# Refining a minibinder against a carp immunoglobulin domain-containing protein

The target is an immunoglobulin domain-containing protein from the common carp, Cyprinus carpio carpio. The sequence used here may represent just one of its domains.

Target sequence: MKCLNILKIMQLQLHLLIWCRAAETLTDHLTDLGQNVTINCDLDVKEVIWLLLKLLDPPVMILLSSTTSANFYFNKTFKQKYSVQSKHRLFINNVTLDDLGLYYCLTTDFPPKYSDCTRLHITELTEKSKNQHNGRLLSSYLLS

The site combines hydrophobic strand residues with loops bearing exposed aromatic rings and a few charged side chains. A 63-residue minibinder lays two helices across it.

Starting binder: DKEEIKEFKDGVRSLHSAAVAFRKENKKKLEAGDDEATEIFGAMMPAVIDLSAVLEEMEKAAQ

In silico complex, binder last:
């Protein structure tokens, strides 16, 4: 299995290169934990592959969405988290911290074309009513 | 060099064609979630995508 391990290492390095290029056209999508989210694919083609890229993690291939055949999930457990809507839109059920990151789609033709990326991250929650006026334990721990 | 890039591109195109053919030949198994078919296709398609990205960078560097 040495060849397969080498391919996995090359896949990580190559996806980092793609990520750096795609980040120039990044669009932010703000949500809250526990919400359902739909992300658009800006490719008008018969089928696409959806990917999730997280900082510090290998890229994840989620699913293949097709208008002419059945969808394909790259892992059976993804059916619990993801589904496809019209125009290849990716539906993300019950957002958790693990779902945050860069989402993009690409064509299955050769050579593939890449979509613009959508960055999914949370809306900061501001408590307007607090029993205490000043934070005590964590104020110096955070940079921002 | 362009001759090495052409040979690499032909190889990636062949792998892509093999992945497409595998999907067509195993359509029912993939729709049913067959473990072996899912593992094979799930290895072929990511490899095509990653190698296509290498090819794109090689073509840029040669220009």
């Amino acid at each position: 299995m040495k060849c397969l391990n080498i391919l996995k290492i090359m896949q990580l390095q190559l996806h980092l290169l793609i990520w750096c290029r795609a980040a120039e056209t990044l669009t932010d999508h703000l949500t809250d934990l526990g919400q359902n989210v739909t992300i658009n694919c800006d490719l008008d083609v018969k089928e696409v592959i959806w990917l999730l890229l997280k900082l510090l993690d290998p890229p994840v291939m989620i699913l293949l969405s097709s208008t002419t055949s059945a969808n394909f999930y790259f892992n059976k457990t993804f059916k619990q988290k993801y589904s496809v809507q019209s125009k290849h839109r990716l539906f993300i059920n019950n957002v958790t911290l693990d779902d945050l990151g860069l989402y993009y789609c690409l064509t299955t033709d050769f050579p593939p074309k890449y979509s613009d990326c959508t960055r999914l991250h949370i809306t900061e929650l501001t408590e307007k009513s607090k029993n205490q006026h000043n934070g005590r334990l964590l104020s110096s721990y955070l940079l921002s | 060099d362009k001759e090495e890039i052409k040979e690499f591109k032909d190889g990636v195109r062949s792998l892509h064609s093999a992945a497409v053919a595998f999907r067509k030949e195993n359509k029912k198994k993939l729709e049913a979630g067959d473990d072996e078919a899912t593992e094979i296709f799930g290895a072929m398609m990511p490899a095509v995508i990653d190698l296509s990205a290498v090819l794109e960078e090689m073509e840029k560097a040669a220009q």

All structures and binding effects described here are computed, and none is measured. Each step mutates the running best, initially the starting binder. Mutations are always in the binder, and target residues are identified as such.

## Step 1: K9→Q

K9, in the binder's first helix, rests against target F110. Set against the running best, the K9→Q variant is indistinguishable in predicted binding.

Glutamine only grazes the ring, while binder T38 picks up target F74. The lysine's charge appears dispensable, but with no gain, K9 stays.

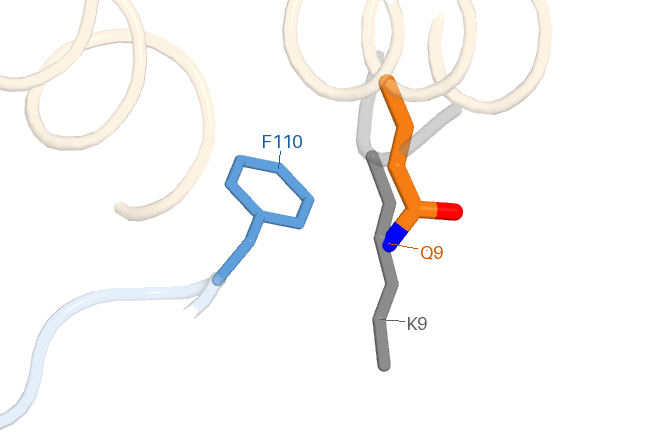
K9→Q beside target F110, with the old side chain in gray, the new one in orange and target residues in blue. Here and below, any dashes link polar atoms that lie close in one sampled model; the text goes by what most predictions agree on, which may be fewer bonds.

## Step 2: E31→R/S52→E/V54→L

E31 lies against target A70. In the second helix, S52 touches target P112 and V54 has no lasting contact. Under this variant, interaction with the target is predicted to be disfavoured.

R31 still meets A70, E52 touches target F110 as well as P112, and L54 reaches target M10 and L14. Burying a carboxylate against nonpolar rings may cost more than the added contacts repay, though no mutation is isolated. The set is dropped.

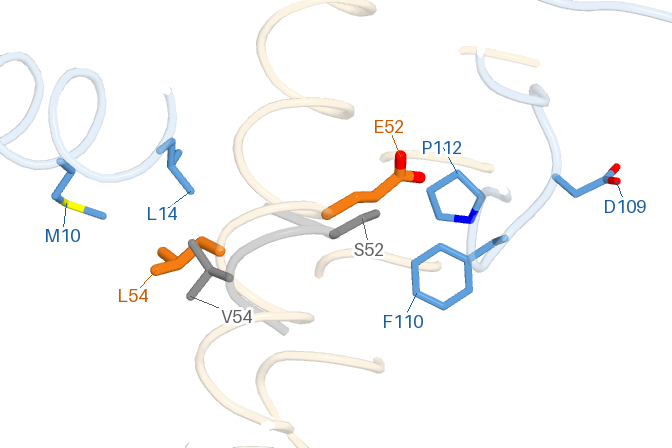
S52→E and V54→L with target M10, L14, D109, F110 and P112.

## Step 3: I49→R/A53→Q/K60→F

Binder I49 sits against target M61 and L106, A53 brushes target Y114, and K60 has no steady partner. With the running best as reference, predicted affinity decreases sharply.

The variant has no reliable modelled placement, so its contacts cannot be read. Forcing arginine's charge onto a hydrophobic patch is a plausible cause, although the other mutations may contribute. None is kept.

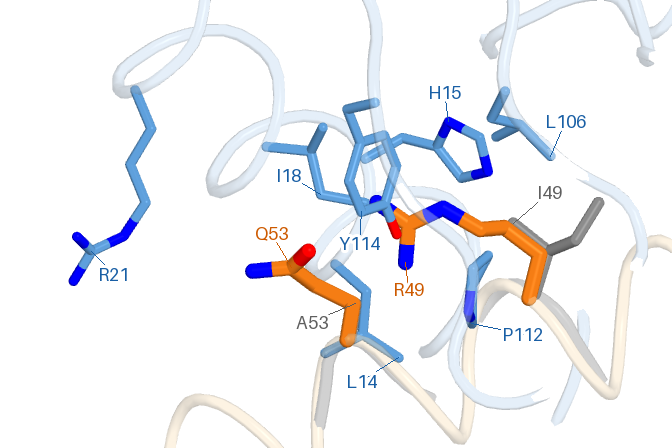
I49→R and A53→Q, laid onto the earlier design's pose, with target L14, H15, I18, R21, L106, P112 and Y114.

## Step 4: R23→P/S52→R/L55→V

R23, in the first helix, forms a salt bridge with target E47, hydrogen-bonds to target S69 and leans on target L64. S52 meets target P112, and L55 skims target F110. The variant's computed binding is far inferior to that of the running best.

Its position on the target is again uncertain. Proline cannot make arginine's polar bonds and tends to break helices, while R52 could crowd the target loop. Either might explain the loss, and the set is discarded.

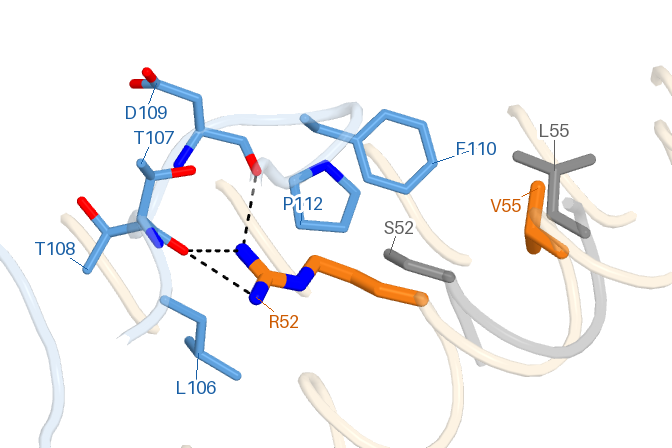
S52→R and L55→V with target L106, T107, T108, D109, F110 and P112.

## Step 5: L30→M/M45→S/I49→N

L30 contacts target F72, M45 contacts target I49 and F74, and the binder's own I49 covers target M61 and L106. Interaction with the target is expected to be strongly disfavoured under these mutations.

No dependable binding arrangement emerges. Serine and asparagine are shorter and more polar than the residues they replace, so they probably strip hydrophobic surface from the middle of the interface. The starting binder remains the running best.

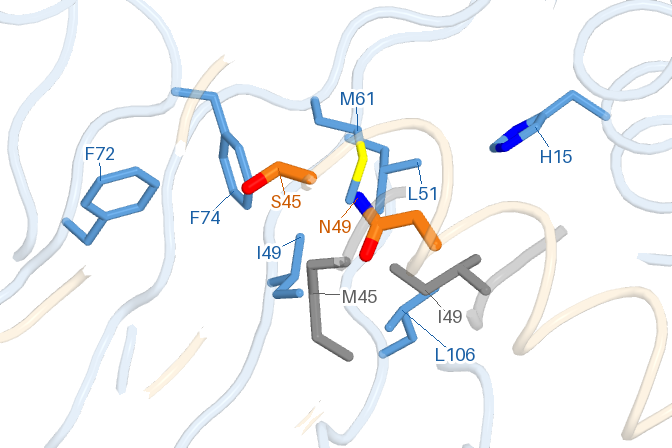
I49→N and M45→S, laid onto the earlier design's pose, with target H15, I49, L51, M61, F72, F74 and L106.

## Step 6: V54→Y

V54 makes no persistent contact with the target. Following V54→Y, predicted affinity is maintained.

The tyrosine just reaches target L14. Position 54 seems too peripheral for a large ring to bury much surface, and valine is retained.

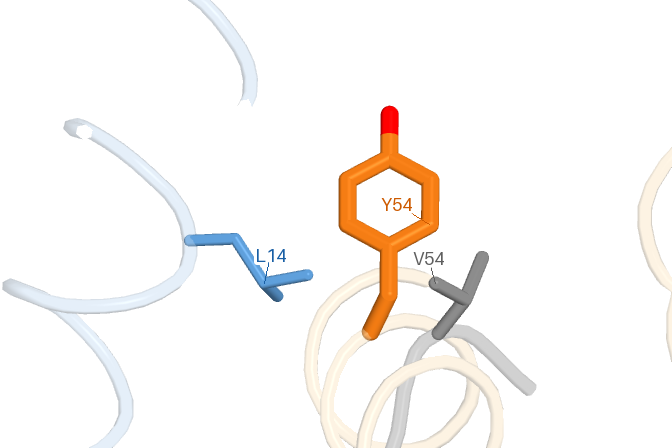
V54→Y beside target L14.

## Step 7: A32→P/T38→I/P46→Y

A32, in the loop between the binder's helices, has no regular partner. In the second helix, T38 touches target F72 and P46 touches target M61. Set against the running best, this variant is far superior in predicted binding.

Y46 lies on target V60 and M61 and hydrogen-bonds to the M61 backbone. I38 settles on target F74, and P32 lightly meets target K79. Binder L30 loses target F72, and binder G33 loses its backbone hydrogen bond to target K76.

Isoleucine suits an aromatic neighbour, and tyrosine covers more surface than proline. Moving proline out of a helix and into a loop may also steady the fold. The credit cannot be divided, and all three mutations enter the new running best.

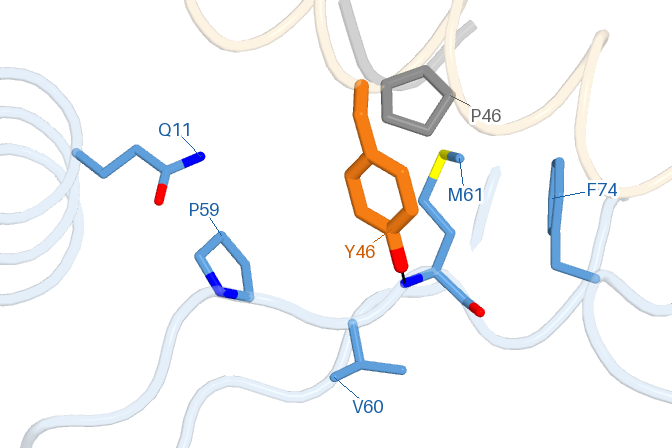
P46→Y with target Q11, P59, V60, M61 and F74.

## Step 8: I38→R

The newly introduced I38 rests on target F74. Under I38→R, the modelled interaction is disfavoured.

Arginine touches more of the target, spanning F72, F74 and K76 and hydrogen-bonding to the Y73 backbone. However, it brings a positive charge close to that of K76, and repulsion likely outweighs the extra contacts. I38 stays.

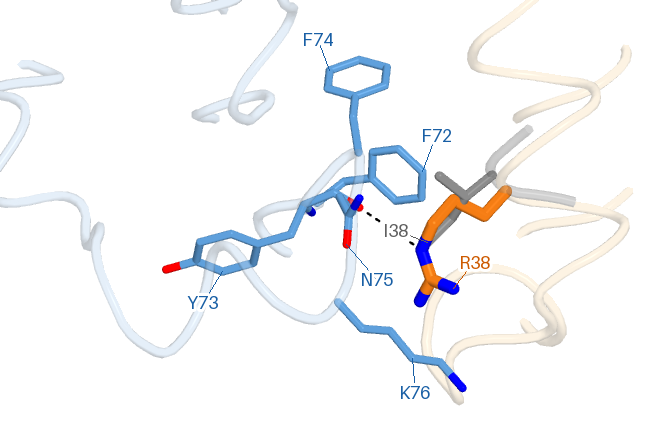
I38→R with target F72, Y73, F74, N75 and K76.

## Step 9: Y46→W

Y46 contacts target V60 and M61 and bonds to the latter's backbone. Relative to the running best, predicted affinity holds steady after Y46→W.

Tryptophan spreads further, onto target H15, L51 and P59, but lacks the hydrogen bond. Binder M45 gains target I49, while binder I49 loses target M61. These changes may cancel, suggesting that either large aromatic will serve. Tyrosine is kept.

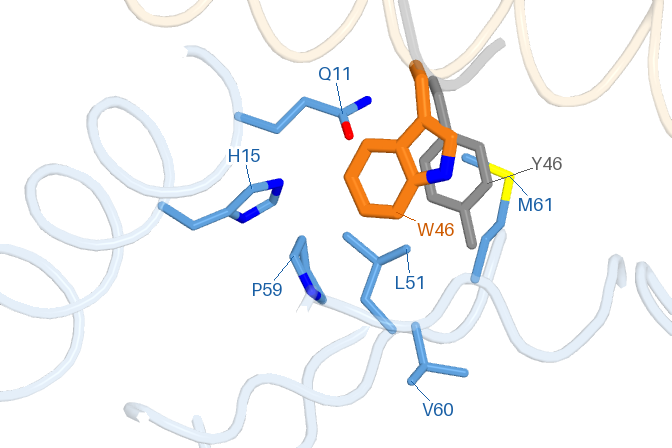
Y46→W with target Q11, H15, L51, P59, V60 and M61.

## Step 10: D50→M

D50, in the second helix, lies against target L14. The D50→M variant is compared with the running best, and its computed binding is superior.

Methionine contacts target L14, I18 and P59. A flexible, nonpolar chain probably fits these neighbours better than a carboxylate, which is costly to withdraw from water.

The surroundings adjust too. Binder M45 trades target M61 for target I49, and binder D35 closes onto target K76. Y46 exchanges target V60 for P59 and loses its hydrogen bond, which therefore seems inessential. M50 joins the running best.

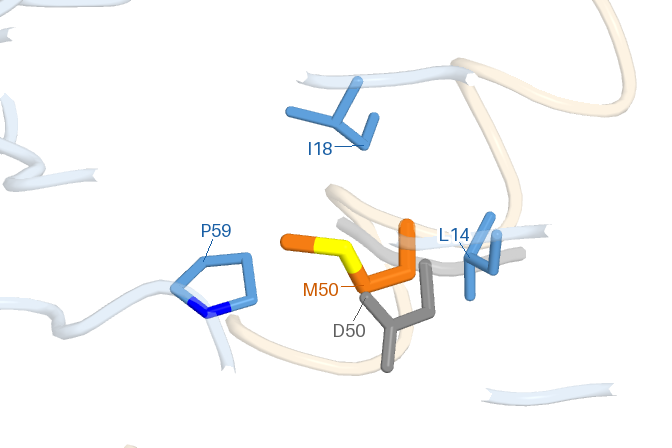
D50→M with target L14, I18 and P59.

## Step 11: R23→F

R23 still pairs with target E47, bonds to target S69 and lies along target L64. Under R23→F, interaction with the target is predicted to be heavily disfavoured.

Phenylalanine loses all of these and only skims target F72. Binder E31, D35 and M45 also lose packing contacts. This single mutation suggests that arginine's reach and polar bonds anchor this end of the interface, which fits step 4. R23 is retained.

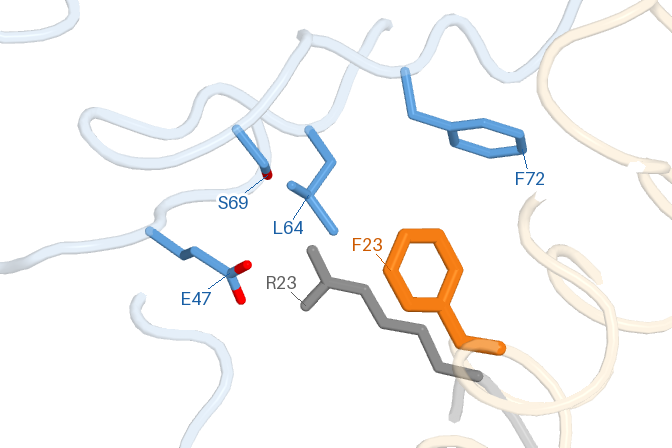
R23→F with target E47, L64, S69 and F72.

## Step 12: A53→E

In the running best, A53 touches target I18, and its backbone hydrogen-bonds to target R21. Following A53→E, expected affinity is about the same.

Glutamate forms a salt bridge with R21 and a hydrogen bond to target Y114, but binder E57 loses its own bridge to R21. The arginine seems merely to swap partners, and A53 stays.

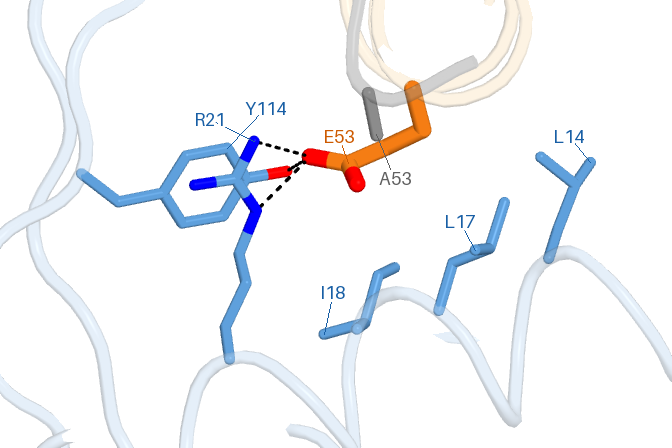
A53→E with target L14, L17, I18, R21 and Y114.

## Step 13: K9→R

K9 continues to lean on target F110. In predicted binding, the K9→R variant cannot be told apart from the running best.

Arginine makes the same contact. Together with step 1, this suggests that several long, polar side chains can occupy the position. Lysine remains.

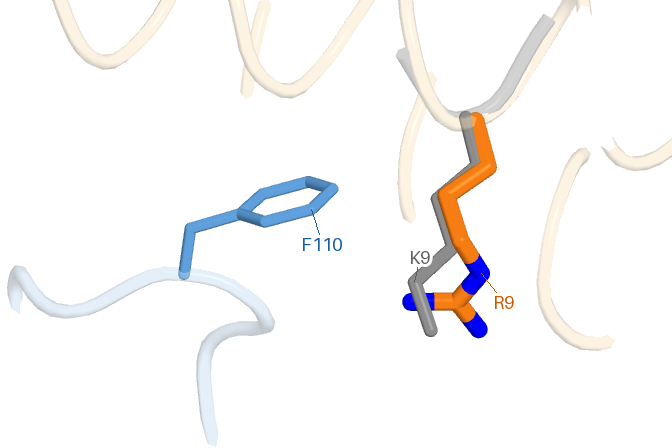
K9→R beside target F110.

## Step 14: V12→I/L51→N/A53→E

V12 contacts target F110, binder L51 has no steady partner, and A53 meets target I18 and R21. Under this variant, the computed interaction is essentially unaffected.

I12 keeps F110, and N51 stays clear of the target. E53 again bridges to R21, now at the expense of binder E56 and E57, while binder M50 loses target I18. Acidic residues appear to compete for the same arginine, and the set is not adopted.

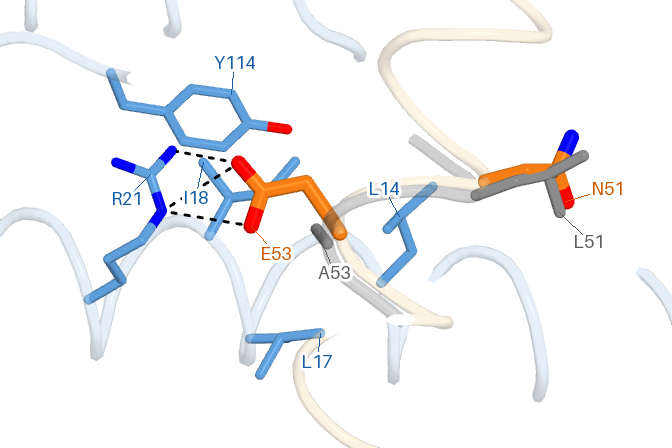
A53→E and L51→N with target L14, L17, I18, R21 and Y114.

## Step 15: L55→F

L55 makes only glancing contact with target F110. With the running best as reference, modelled affinity is maintained after L55→F.

The ring lies against target F110 and P111, and binder V48 also reaches F110. The contacts do not explain why this brings no benefit. L55 is kept.

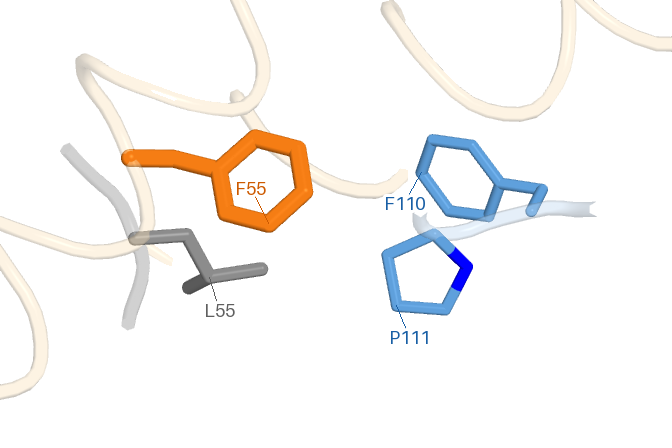
L55→F with target F110 and P111.

## Step 16: V12→L/M45→T/Y46→G

V12 touches target F110, M45 touches target I49, and Y46 covers target P59 and M61. Set against the running best, the variant's predicted binding is far inferior.

L12 preserves its contact, but T45 shifts to target M61 and G46 scarcely reaches it. Further away, binder R23, E31 and E57 lose their respective links to target S69, A70 and R21.

Shrinking these adjacent side chains probably hollows out the interface, and glycine may loosen the helix. Individual contributions are unresolved, and the set is dropped.

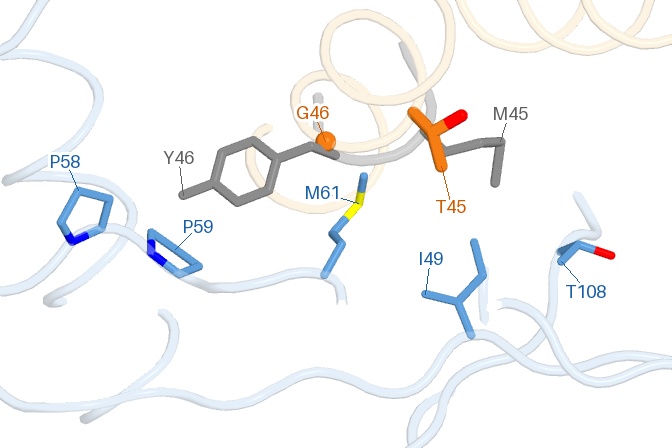
M45→T and Y46→G with target I49, P58, P59, M61 and T108.

## Step 17: E56→D

E56 forms a salt bridge with target R21. Under E56→D, interaction with the target is predicted to be unaffected.

Aspartate keeps the bridge and sits against the arginine, whose flexibility presumably accommodates the shorter acid. E56 stays.

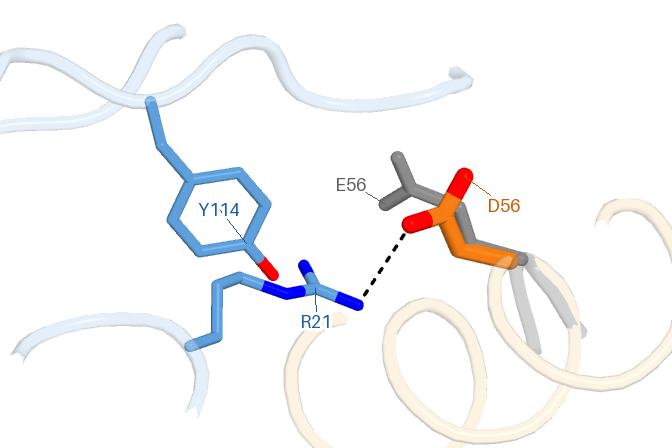
E56→D with target R21 and Y114.

## The resulting design

The overall best comes from step 10 and carries A32→P/T38→I/P46→Y/D50→M. Its predicted binding is far better than the starting binder's, and its interface is modelled with confidence.

Final binder: DKEEIKEFKDGVRSLHSAAVAFRKENKKKLEPGDDEAIEIFGAMMYAVIMLSAVLEEMEKAAQ

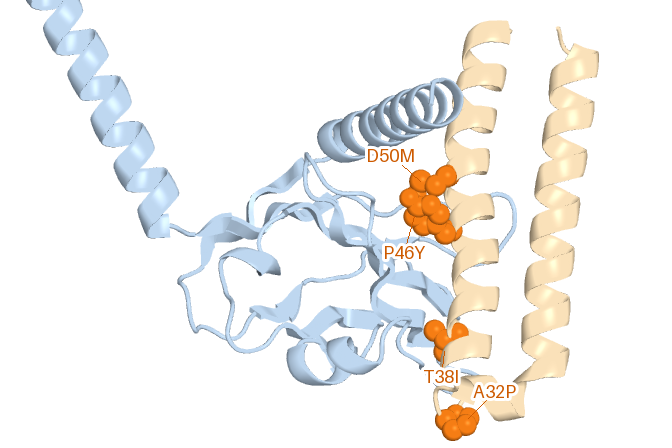
The final complex, with the target in pale blue, the binder in pale orange and side chains that differ from the start as orange spheres.

## What this target wants from a binder

The predictions favour a hydrophobic face along the binder's second helix. I38 and F41 cover target F72 and F74, M45 meets target I49, and binder I49 meets target L106. Position 46 suits tyrosine or tryptophan over target P59 and M61, while position 50 prefers methionine to aspartate beside target L14 and I18.

Charged residues flank this face. Arginine at binder position 23, paired with target E47, has the clearest support. In the model, binder D35 pairs with target K76, and binder E56 and E57 with target R21, where another acid adds nothing evident. Binder K9, V12, R13 and H16 surround target F110, with positions 9 and 12 tolerating modest changes.

The predictions argue against replacing R23 with a nonpolar residue or placing a positive charge at binder position 38. On evidence from combined mutations only, they also discourage small or polar residues at binder positions 45, 46 and 49, a charge at 52, and proline or glycine within the helices. Matching each side chain to the chemistry it faces appears to matter more than simply adding contacts.